Reading a helical target surface through changes to an antibody Fv

The target is a Halobacterial output domain-containing protein from Halobacteriales, and the binder is an antibody Fv. No binder described here has been made or tested: structures and binding effects alike are computed predictions. Residues are numbered sequentially along each chain shown, so the numbers do not follow antibody schemes.

Target sequence: MGGETLRRAGIRLEEASETVENGLISKRLARLADQCRSLADRDPDADQLARLETTIRSASRRLDGDVAVTVRRAGQDVVVYRDQRE

Starting design: VH: QVQLVQSGAEVRKPGASVTVSCKTSGYTFTDNPIVWVRQAPGQGLEWMGVISPSSGDSYFAQKFKGRVTLTRDTSTSTVFMELSSLRSDDTAIYYCARATPYSAYSYTHLTLRFWGQGTLVTVSS VL: DIVMTQSPLSLPVTPGEAASISCRSSQSLLLSSGNIFFDWYLQKPGQSPQLLIYLVSDRKTGVPHRFSGSGSGTEFTLKISRVEAEDVGVYYCMQSTKPYTFGQGTKVEIK

Co-folded model of the target and the binder:
């Protein structure tokens, strides 16, 4: 089972980070992608996952078009991952 | 912007070795694995192996174990692929590609977003 | 190893027509988590491969919406709703669930 769902979120966030033109937003998305990969390796607790989801959702609200859809899908991946572990 | 620039075309005789370099720029070198894929003339894509630039750890397709070595030089942000005991059917274009980062324990779950321009290696007697 | 089998291997099309490319895996790519690590790549004449679609159905940003991917389990499809001249080249599916395996490629060309 592992962290495949959380790594999926990481893939989506990295795609988004490479796509957005705003350097600050790009850096933020790249850090979120790194966080997904790191947490997938370390068996995160529910509070860590909830904070990650909230941060991803907040980032998505600053975006439009296809990139916003990609970031929202990553947020949903975190929700799915949390549910899978219950 | 992310770039992968490969070394130039090579000609070798059977039994020799060849090294192809892949110099990266536009991102933090140690953040992403580098995958090597080859394409024989008129043929499809065939993966060869993957290297983690941070650790130097590598994983190879079974077909190439024992003949392929992947190394890197972090000071120049460059990955090297050496293929030894060359045969005529090793004639191919060799590509490096930057993959989505993964954990040190997994060489799977990858998407190949950025590709080098390819390096033709010709093996002929 | 997981074998990826594409069909058709050659697909001549008239500009404006729809095109459909199938890829079948020798074993299910669907993980118990619901994840599928499956991509489509396009190699235009004389160029390196480029990513079109990742995670079965997610378009890489900048890829036109006429490209769509779908599938699950062992069966995957790439559709091009209205082929344009710039879409010619060889399309490859790839799985990365158990290392990497490419399909043999589907050559799309203008007839």
């Amino acid at each position: 089972m592992g962290g495949e769902t959380l790594r999926r979120a990481g893939i989506r966030l990295e795609e988004a980070s490479e796509t957005v033109e705003n350097g600050l937003i790009s850096k933020r998305l790249a850090r979120l992608a790194d966080q997904c990969r790191s947490l997938a390796d370390r068996d995160p607790d529910a509070d860590q996952l909830a904070r990650l989801e909230t941060t991803i959702r907040s980032a998505s609200r600053r975006l439009d078009g296809d990139v916003a859809v990609t970031v929202r899908r990553a947020g949903q991946d975190v929700v799915v991952y949390r549910d899978q572990r219950e | 912007q992310v770039q992968l620039v490969q070394s130039g075309a090579e000609v070798r005789k059977p039994g020799a070795s060849v090294t192809v370099s892949c110099k990266t720029s536009g991102y933090t070198f140690t953040d992403n694995p580098i995958v090597w894929v080859r394409q024989a003339p008129g043929q499809g894509l065939e993966w060869m192996g993957v290297i983690s630039p941070s650790s130097g750890d590598s994983y190879f397709a079974q077909k190439f174990k024992g003949r392929v070595t992947l190394t890197r030089d972090t000071s120049t942000s460059t990955v090297f692929m050496e293929l030894s005991s060359l045969r005529s059917d090793d004639t191919a274009i060799y590509y490096c590609a930057r993959a989505t980062p993964y954990s040190a324990y997994s060489y799977t779950h990858l998407t190949l977003r950025f590709w080098g321009q390819g390096t033709l290696v010709t093996v002929s007697s | 190893d997981i074998v990826m089998t594409q069909s058709p291997l050659s697909l001549p099309v008239t500009p404006g027509e729809a095109a459909s490319i199938s890829c079948r895996s020798s074993q299910s790519l669907l993980l118990s988590s619901g994840n599928i690590f499956f991509d489509w790549y396009l190699q235009k004449p004389g160029q390196s491969p480029q990513l079109l679609i990742y995670l079965v159905s997610d378009r890489k940003t900048g890829v036109p919406h006429r490209f769509s991917g779908s599938g699950s389990g062992t069966e995957f499809t790439l559709k091009i709703s209205r082929v344009e001249a710039e879409d010619v080249g060889v399309y490859y599916c790839m799985q990365s669930t158990k290392p990497y395996t490419f399909g043999q490629g589907t050559k799309v060309e203008i007839k």

In its modelled pose, the starting design sits on a helical surface of the target that is rich in charge. The heavy chain works mainly through CDR-H3. Heavy-chain Arg98 and Arg113 form salt bridges with target Glu14, Glu15 and Glu18, while heavy-chain Thr100 packs against target Ile11 and heavy-chain Pro101 against target Arg37. The light chain covers the neighboring stretch. Light-chain Asn35 hydrogen-bonds to target Thr5 and Arg8, light-chain Leu55 lies on target Arg8 and Arg12, and light-chain Asp58 pairs with target Arg12 and Arg73. Light-chain Tyr54 rests on target Ile11 and Glu15. This design is the first parent sequence, the term used below for the best design so far.

The first variant carries heavy-chain R113D + light-chain L31F + light-chain G34T, and its predicted binding is weaker, so the parent sequence stays. Heavy-chain Arg113, in CDR-H3, bridges target Glu15 and Glu18; Asp puts a negative charge there instead, which probably repels them. Light-chain Leu31 packs on target Glu4, and light-chain Gly34 lies just within reach of target Arg8, both from CDR-L1. The model gives no reliable placement for the variant, and the three changes cannot be separated.

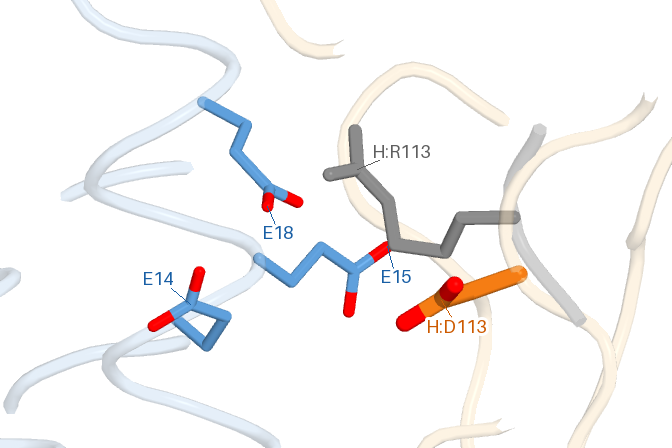
Close-up of heavy-chain R113D, old side chain gray and new one orange, with target Glu14, Glu15 and Glu18 in blue. Here and below, any dashes link polar atoms that lie close in one sampled model; the description keeps to bonds found in a majority of the models.

Light-chain Y54R is tried alone, and predicted binding is again weaker; the parent sequence is kept. Tyr54 is a framework residue whose ring packs on target Ile11 and Glu15. Arg could in principle attract Glu15, but it has no aromatic ring to lay against Ile11, which may be the larger loss. The variant's own contacts cannot be read with confidence.

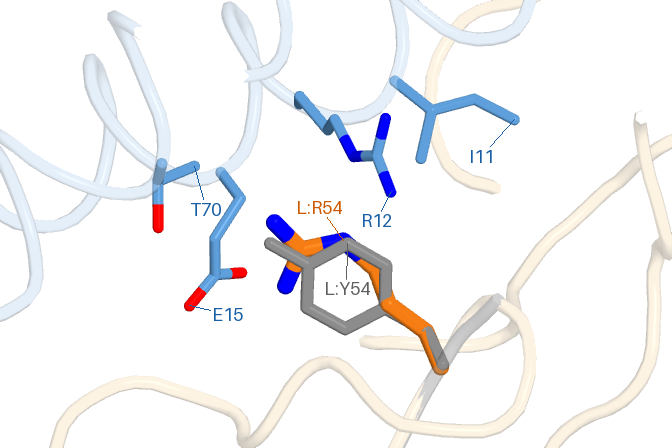
Close-up of light-chain Y54R near target Ile11, Arg12, Glu15 and Thr70, with the variant laid onto the earlier design's pose.

Next come heavy-chain P101N + heavy-chain T111Y + light-chain L31H. Predicted binding is weaker and nothing is carried forward. Heavy-chain Pro101 packs on target Arg37 in the parent sequence, light-chain Leu31 packs on target Glu4, and heavy-chain Thr111, also in CDR-H3, has no lasting contact with the target. With three changes at once and an uncertain pose, the contacts do not show which one does the harm.

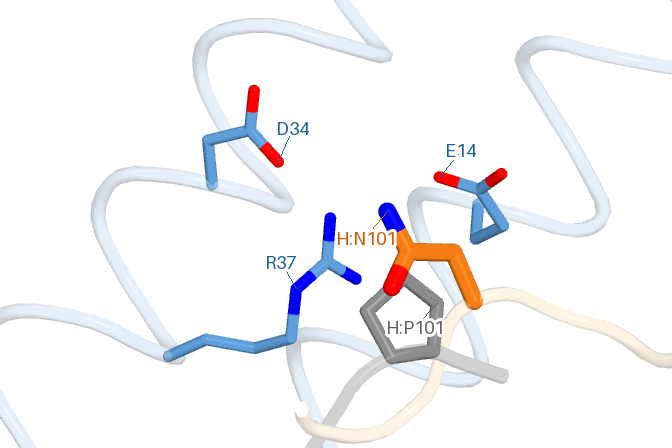
Close-up of heavy-chain P101N with target Glu14, Asp34 and Arg37.

Heavy-chain S103D + light-chain S33Y + light-chain Y54L also gives weaker predicted binding, and the parent sequence holds. Heavy-chain Ser103, in CDR-H3, only grazes target Arg7 and Asp41. Light-chain Ser33, in CDR-L1, reaches target Gln84 through its backbone. At light-chain position 54, Leu is oily enough for target Ile11 but, like Arg, lacks the ring, a plausible part of the loss. No new pose is settled, and no single change can be blamed.

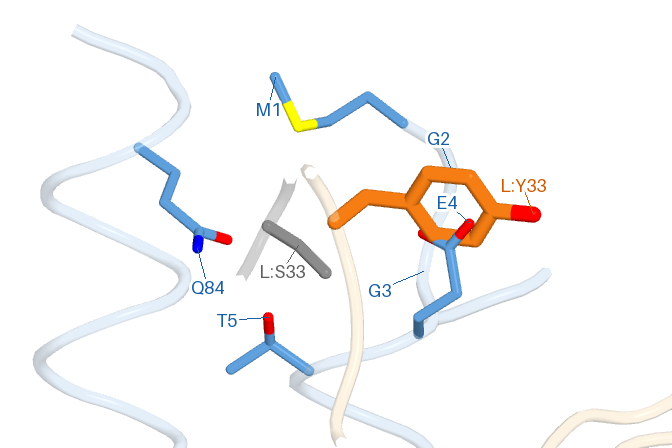
Close-up of light-chain S33Y near target Met1, Gly2, Gly3, Glu4, Thr5 and Gln84, with the variant laid onto the earlier design's pose.

Light-chain Y100P is a single change in CDR-L3, and predicted binding is stronger, so it enters the parent sequence. Neither Tyr100 nor Pro100 steadily touches the target. Elsewhere, heavy-chain His109 gains a hydrogen bond to target Glu4, while heavy-chain Arg98 loses its salt bridges with target Glu14 and Glu18 and heavy-chain Pro101 no longer packs on target Arg37. On balance the listed contacts do not explain the gain. Proline is more rigid than tyrosine, so an effect on the loop's own shape is possible, but that is only a guess.

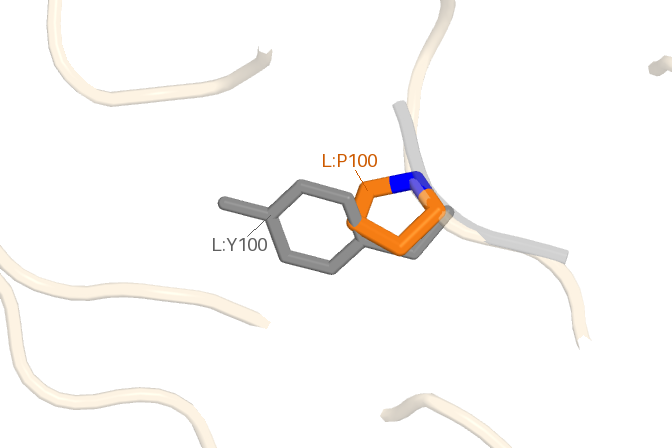
Close-up of light-chain Y100P, with the old binder laid onto the new pose and no target residue close enough to be drawn.

On this new background, heavy-chain S103R + light-chain S32Y + light-chain K60W makes predicted binding much weaker, and the parent sequence is unchanged. Heavy-chain Ser103 now packs on target Glu4. Light-chain Ser32, in CDR-L1, brushes target Met1, and light-chain Lys60, in CDR-L2, brushes target Glu15. Each change installs a bulkier side chain, so crowding is a reasonable suspicion. The pose is unclear and the blame cannot be divided.

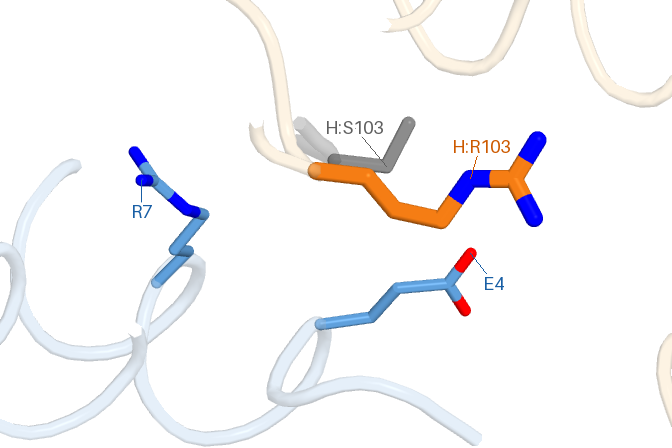
Close-up of heavy-chain S103R with target Glu4 and Arg7.

For light-chain L31S + light-chain S33V + light-chain L55R, predicted binding is much weaker as well, and none of the three is kept. Light-chain Leu55, in CDR-L2, packs on target Arg8; Arg in its place brings like charge toward like, a likely source of trouble. Light-chain Leu31 has only a light touch on target Glu4 in this background, and light-chain Ser33 still holds target Gln84 through its backbone. The variant's contacts are not dependable, and the changes are not isolated.

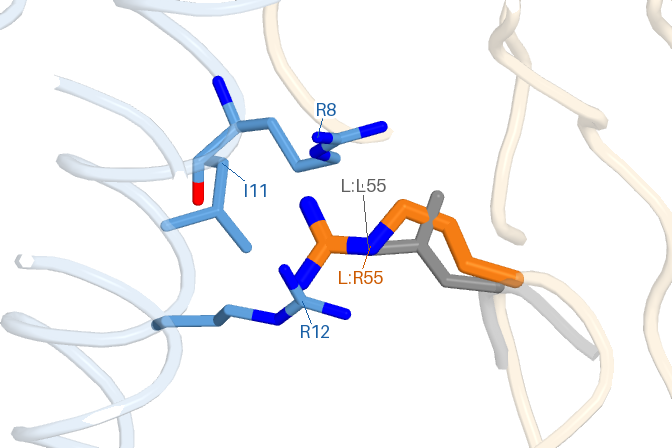
Close-up of light-chain L55R near target Arg8, Ile11 and Arg12, with the variant laid onto the earlier design's pose.

Heavy-chain S103T makes a small change on its own, yet predicted binding is weaker and Ser103 remains. Thr103 keeps the hydroxyl and still packs on target Glu4, just as Ser103 does. The contacts therefore offer no explanation; all that is certain is that Thr is slightly larger.

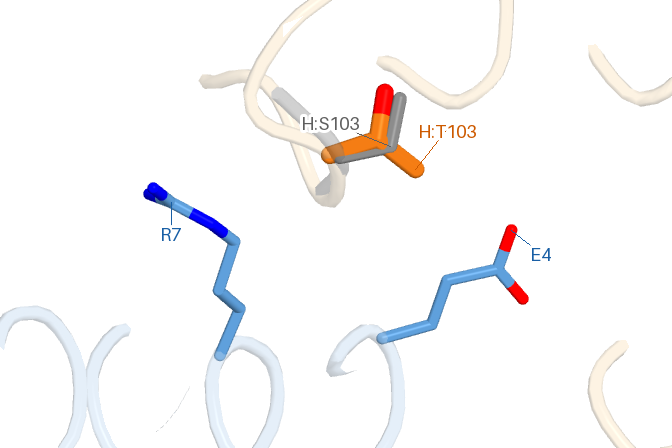
Close-up of heavy-chain S103T with target Glu4 and Arg7.

With light-chain D58R, also alone, predicted binding is much weaker, and Asp58 stays in the parent sequence. This CDR-L2 residue forms salt bridges with target Arg12 and Arg73. Replacing it with Arg sets a positive charge against two others, so repulsion where there was attraction is the natural inference, even though the variant has no trustworthy pose.

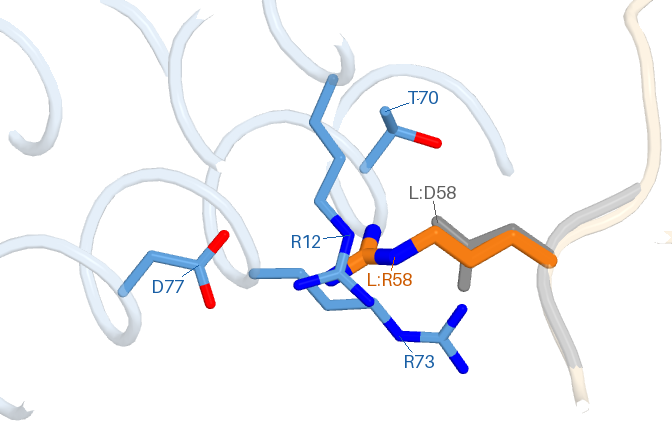
Close-up of light-chain D58R near target Arg12, Thr70, Arg73 and Asp77, with the variant laid onto the earlier design's pose.

Light-chain D58R + light-chain R59L + light-chain K60R keeps that charge reversal and adds two neighbors; predicted binding is much weaker and the parent sequence stands. Light-chain Arg59 lightly touches target Glu15 and Asp66, and light-chain Lys60 lightly touches target Glu15. Since D58R alone already has a large cost, its clash with target Arg12 and Arg73 probably weighs heavily here. What the other two changes contribute cannot be told.

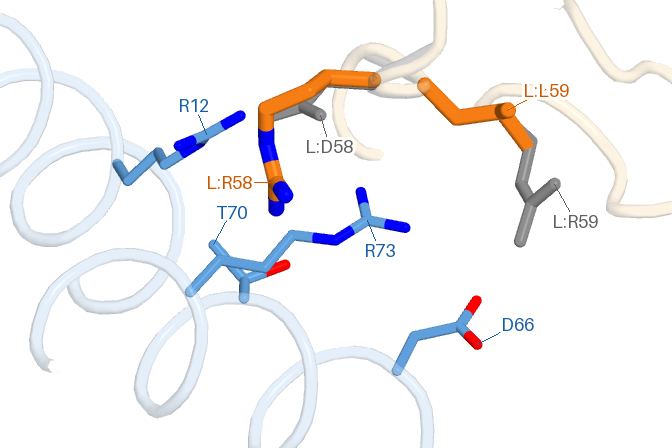
Close-up of light-chain D58R and R59L near target Arg12, Asp66, Thr70 and Arg73, with the variant laid onto the earlier design's pose.

Light-chain L31V tests CDR-L1 position 31 by itself. Predicted binding is weaker, and Leu31 is retained. Val31 brushes target Glu4 much as Leu31 does, so the visible differences lie elsewhere: light-chain Ser33 gains a hydrogen bond to target Glu4, while light-chain Asn35 loses one to target Thr5 and light-chain Thr61 loses one to target Thr19. The net loss of polar contacts may account for the result.

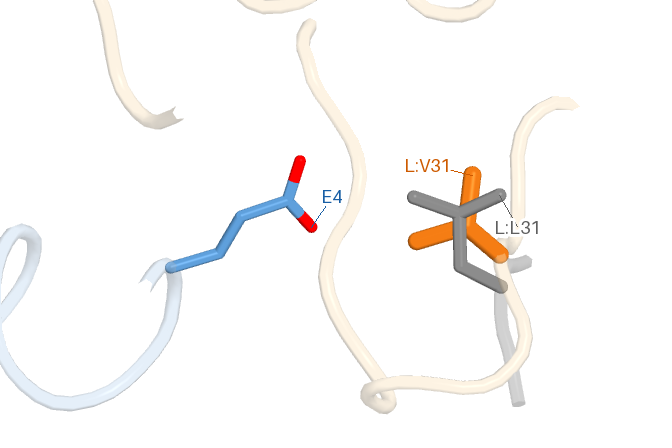
Close-up of light-chain L31V with target Glu4.

Light-chain G34S, another single change, leaves predicted binding much weaker, and Gly34 stays. This CDR-L1 residue sits close to target Arg8 and Gln84 without firmly engaging either. Glycine has no side chain, so even the small one of Ser may be too much in this tight spot. The model does not place the variant reliably enough to confirm it.

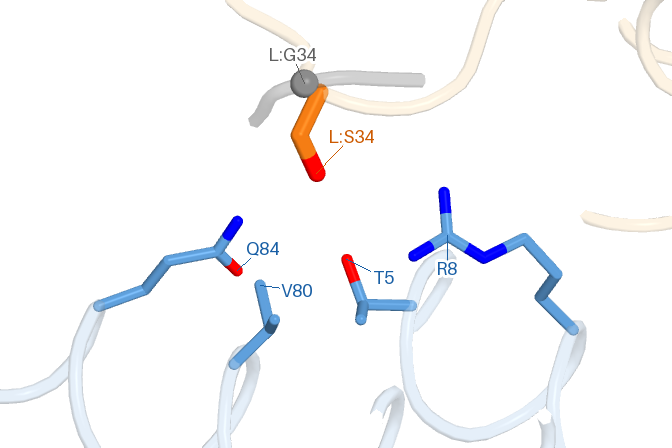
Close-up of light-chain G34S near target Thr5, Arg8, Val80 and Gln84, with the variant laid onto the earlier design's pose.

Light-chain N35P + light-chain Y54D + light-chain L55V yields much weaker predicted binding, and all three are dropped. Light-chain Asn35, in CDR-L1, hydrogen-bonds to target Thr5 and Arg8; the side chain of Pro cannot do so, which likely hurts. Light-chain Tyr54 is only lightly in touch with target Ile11 and Glu15 here, and light-chain Leu55 packs on target Arg8. The pose is unresolved and the effects remain pooled.

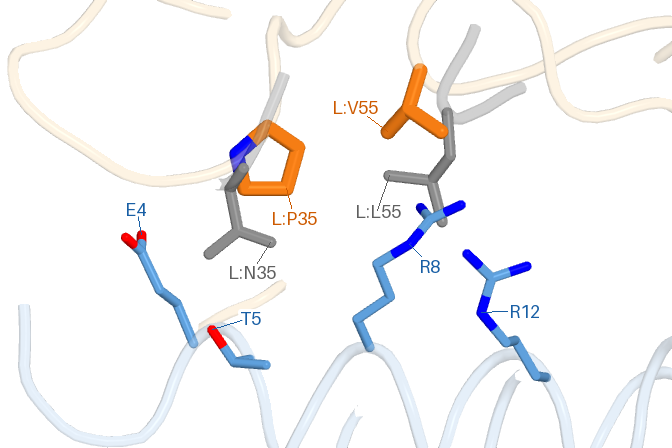
Close-up of light-chain N35P and L55V with target Glu4, Thr5, Arg8 and Arg12.

Heavy-chain R113K + light-chain N35D + light-chain D58W brings much weaker predicted binding, and the parent sequence persists. Lys keeps the positive charge that heavy-chain position 113 offers target Glu15 and Glu18, and Asp keeps a polar group at light-chain position 35. Trp, however, removes the negative charge that light-chain Asp58 presents to target Arg12 and Arg73, the clearest chemical loss of the three. No variant here isolates it, and the new contacts are uncertain.

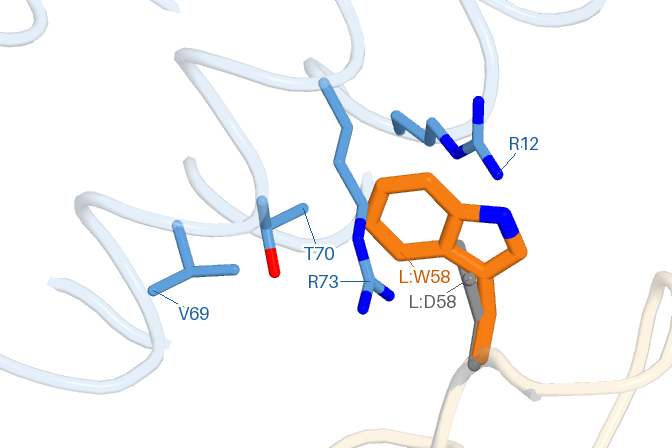
Close-up of light-chain D58W near target Arg12, Val69, Thr70 and Arg73, with the variant laid onto the earlier design's pose.

In the variant with heavy-chain S103Y + light-chain L31H + light-chain N35E, predicted binding is much weaker, so the parent sequence goes on as before. Heavy-chain Ser103 packs on target Glu4, light-chain Leu31 brushes the same residue, and light-chain Asn35 bonds to target Thr5 and Arg8. Glu35 replaces a neutral amide with a larger, charged acid, which may disturb that pairing. The pose is not settled, and the shares of the three changes are unknown.

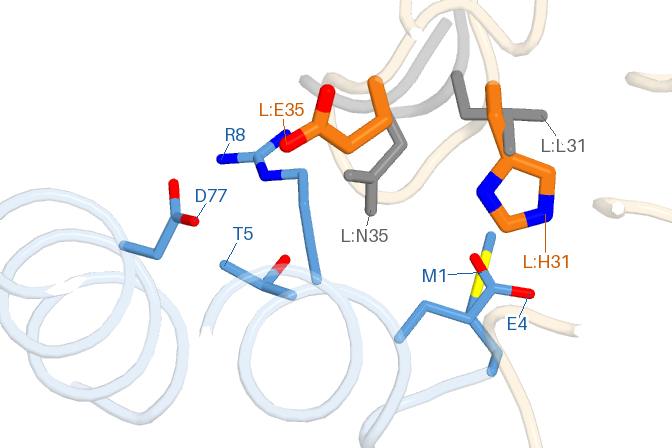
Close-up of light-chain N35E and L31H near target Met1, Glu4, Thr5, Arg8 and Asp77, with the variant laid onto the earlier design's pose.

Heavy-chain Y102D + light-chain F37M + light-chain K60Y follows, and predicted binding is much weaker; the parent sequence keeps its residues. Heavy-chain Tyr102, in CDR-H3, packs on target Arg8 and Ile11, and light-chain Phe37, in CDR-L1, packs on target Glu4. Both lose an aromatic ring, a plausible cause, while light-chain Lys60 makes only slight contact with target Glu15. The combined result does not rank the three, and the variant's pose is unclear.

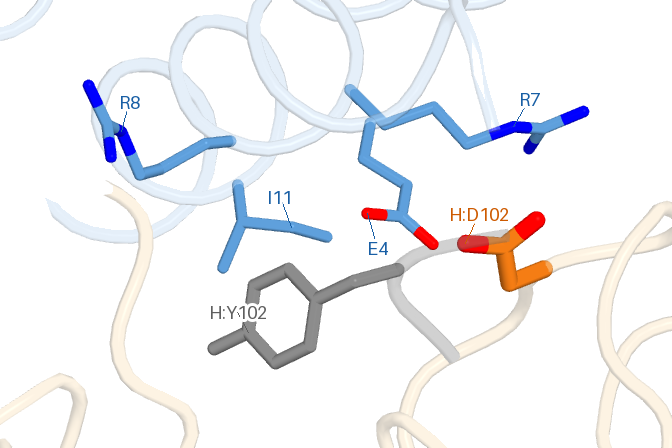
Close-up of heavy-chain Y102D near target Glu4, Arg7, Arg8 and Ile11, with the variant laid onto the earlier design's pose.

Heavy-chain T100V + heavy-chain P101K + heavy-chain Y105K alters CDR-H3 at three places, and predicted binding is much stronger; all three join the parent sequence. Val100 packs on target Ile11 and also Glu14. Lys101 forms a salt bridge with target Asp34 and a backbone hydrogen bond to target Glu14, though it also lies against target Arg37, a like charge. Lys105, like Tyr105, has no steady contact. Heavy-chain Arg98 regains its salt bridges with target Glu14 and Glu18, and heavy-chain Asn32 its hydrogen bond to Glu14, while the heavy-chain His109 bond to target Glu4 disappears. Added attraction between opposite charges probably helps, but the changes are not separated.

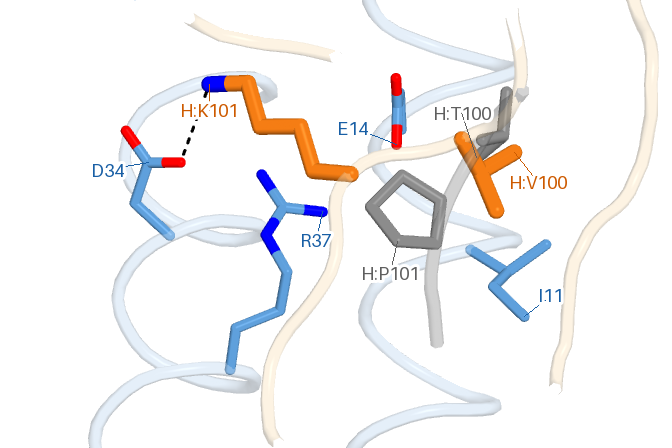
Close-up of heavy-chain P101K and T100V with target Ile11, Glu14, Asp34 and Arg37, with the old binder laid onto the new pose.

Heavy-chain L110R + heavy-chain T111V + light-chain S33D makes predicted binding stronger, and the parent sequence takes up all three. In CDR-H3, Leu110 has no steady contact, whereas Arg110 forms a salt bridge with target Glu4, a likely benefit. Val111 just reaches target Ile11. Light-chain Asp33 gives up the hydrogen bond Ser33 makes to target Glu4 but keeps the backbone one to target Gln84. Heavy-chain Lys105 now packs on target Asp41, and heavy-chain Ser103 no longer packs on target Arg7. The credit belongs to the group.

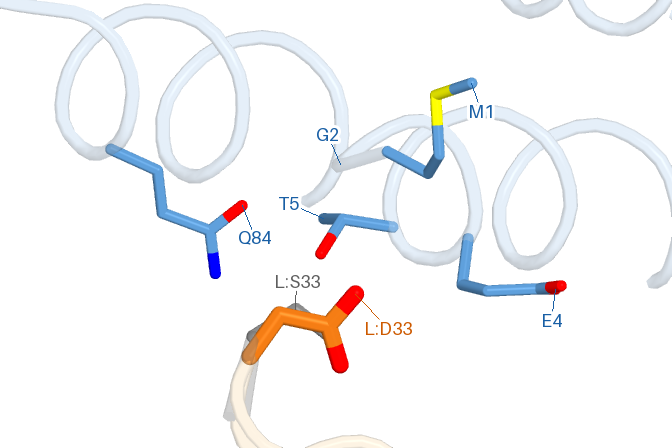
Close-up of light-chain S33D with target Met1, Gly2, Glu4, Thr5 and Gln84.

This last variant is the best design overall, with predicted binding much stronger than that of the starting design.

Final design: VH: QVQLVQSGAEVRKPGASVTVSCKTSGYTFTDNPIVWVRQAPGQGLEWMGVISPSSGDSYFAQKFKGRVTLTRDTSTSTVFMELSSLRSDDTAIYYCARAVKYSAKSYTHRVLRFWGQGTLVTVSS VL: DIVMTQSPLSLPVTPGEAASISCRSSQSLLLSDGNIFFDWYLQKPGQSPQLLIYLVSDRKTGVPHRFSGSGSGTEFTLKISRVEAEDVGVYYCMQSTKPPTFGQGTKVEIK

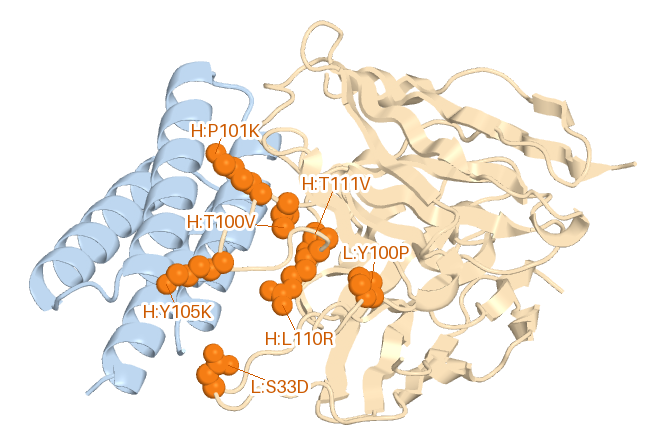
The whole final complex, target pale blue and binder pale orange, with the side chains that differ from the start shown as orange spheres.

What this target wants, as far as the predictions go, is charge matched patch by patch. Its acidic residues, Glu4, Glu14, Glu15, Glu18, Asp34 and Asp41, favor basic side chains from CDR-H3: Arg98, Lys101, Lys105, Arg110 and Arg113 in the final heavy chain. The gains at 101, 105 and 110 come only in groups, so their separate worth is open. At heavy-chain 113, both Asp and Lys appear in weaker variants, but never alone.

The basic patch, target Arg12 and Arg73, favors an acid at light-chain 58. This is the best-supported charge lesson, because D58R alone is much weaker. Light-chain 55 seems to suit an uncharged, leucine-sized side chain over target Arg8 and Arg12, though Arg and Val there are tried only in company.

Around target Ile11, the predictions favor keeping the ring of light-chain Tyr54, and more tentatively those of light-chain Phe37 and heavy-chain Tyr102. Light-chain Asn35 is best left as a neutral amide facing target Thr5 and Arg8; Pro, Asp and Glu all sit in much weaker variants, again never alone.

Several positions tolerate little. Light-chain Gly34 is best left bare, light-chain Leu31 does not accept even Val without a cost, and heavy-chain Ser103 is best kept, since Thr alone is weaker and every larger replacement falls in a weaker group. Light-chain 33 is less strict: Asp is part of a stronger variant, while Tyr and Val are part of weaker ones. Pro at light-chain 100 is favored on its own evidence, though it touches nothing on the target and its benefit remains unexplained.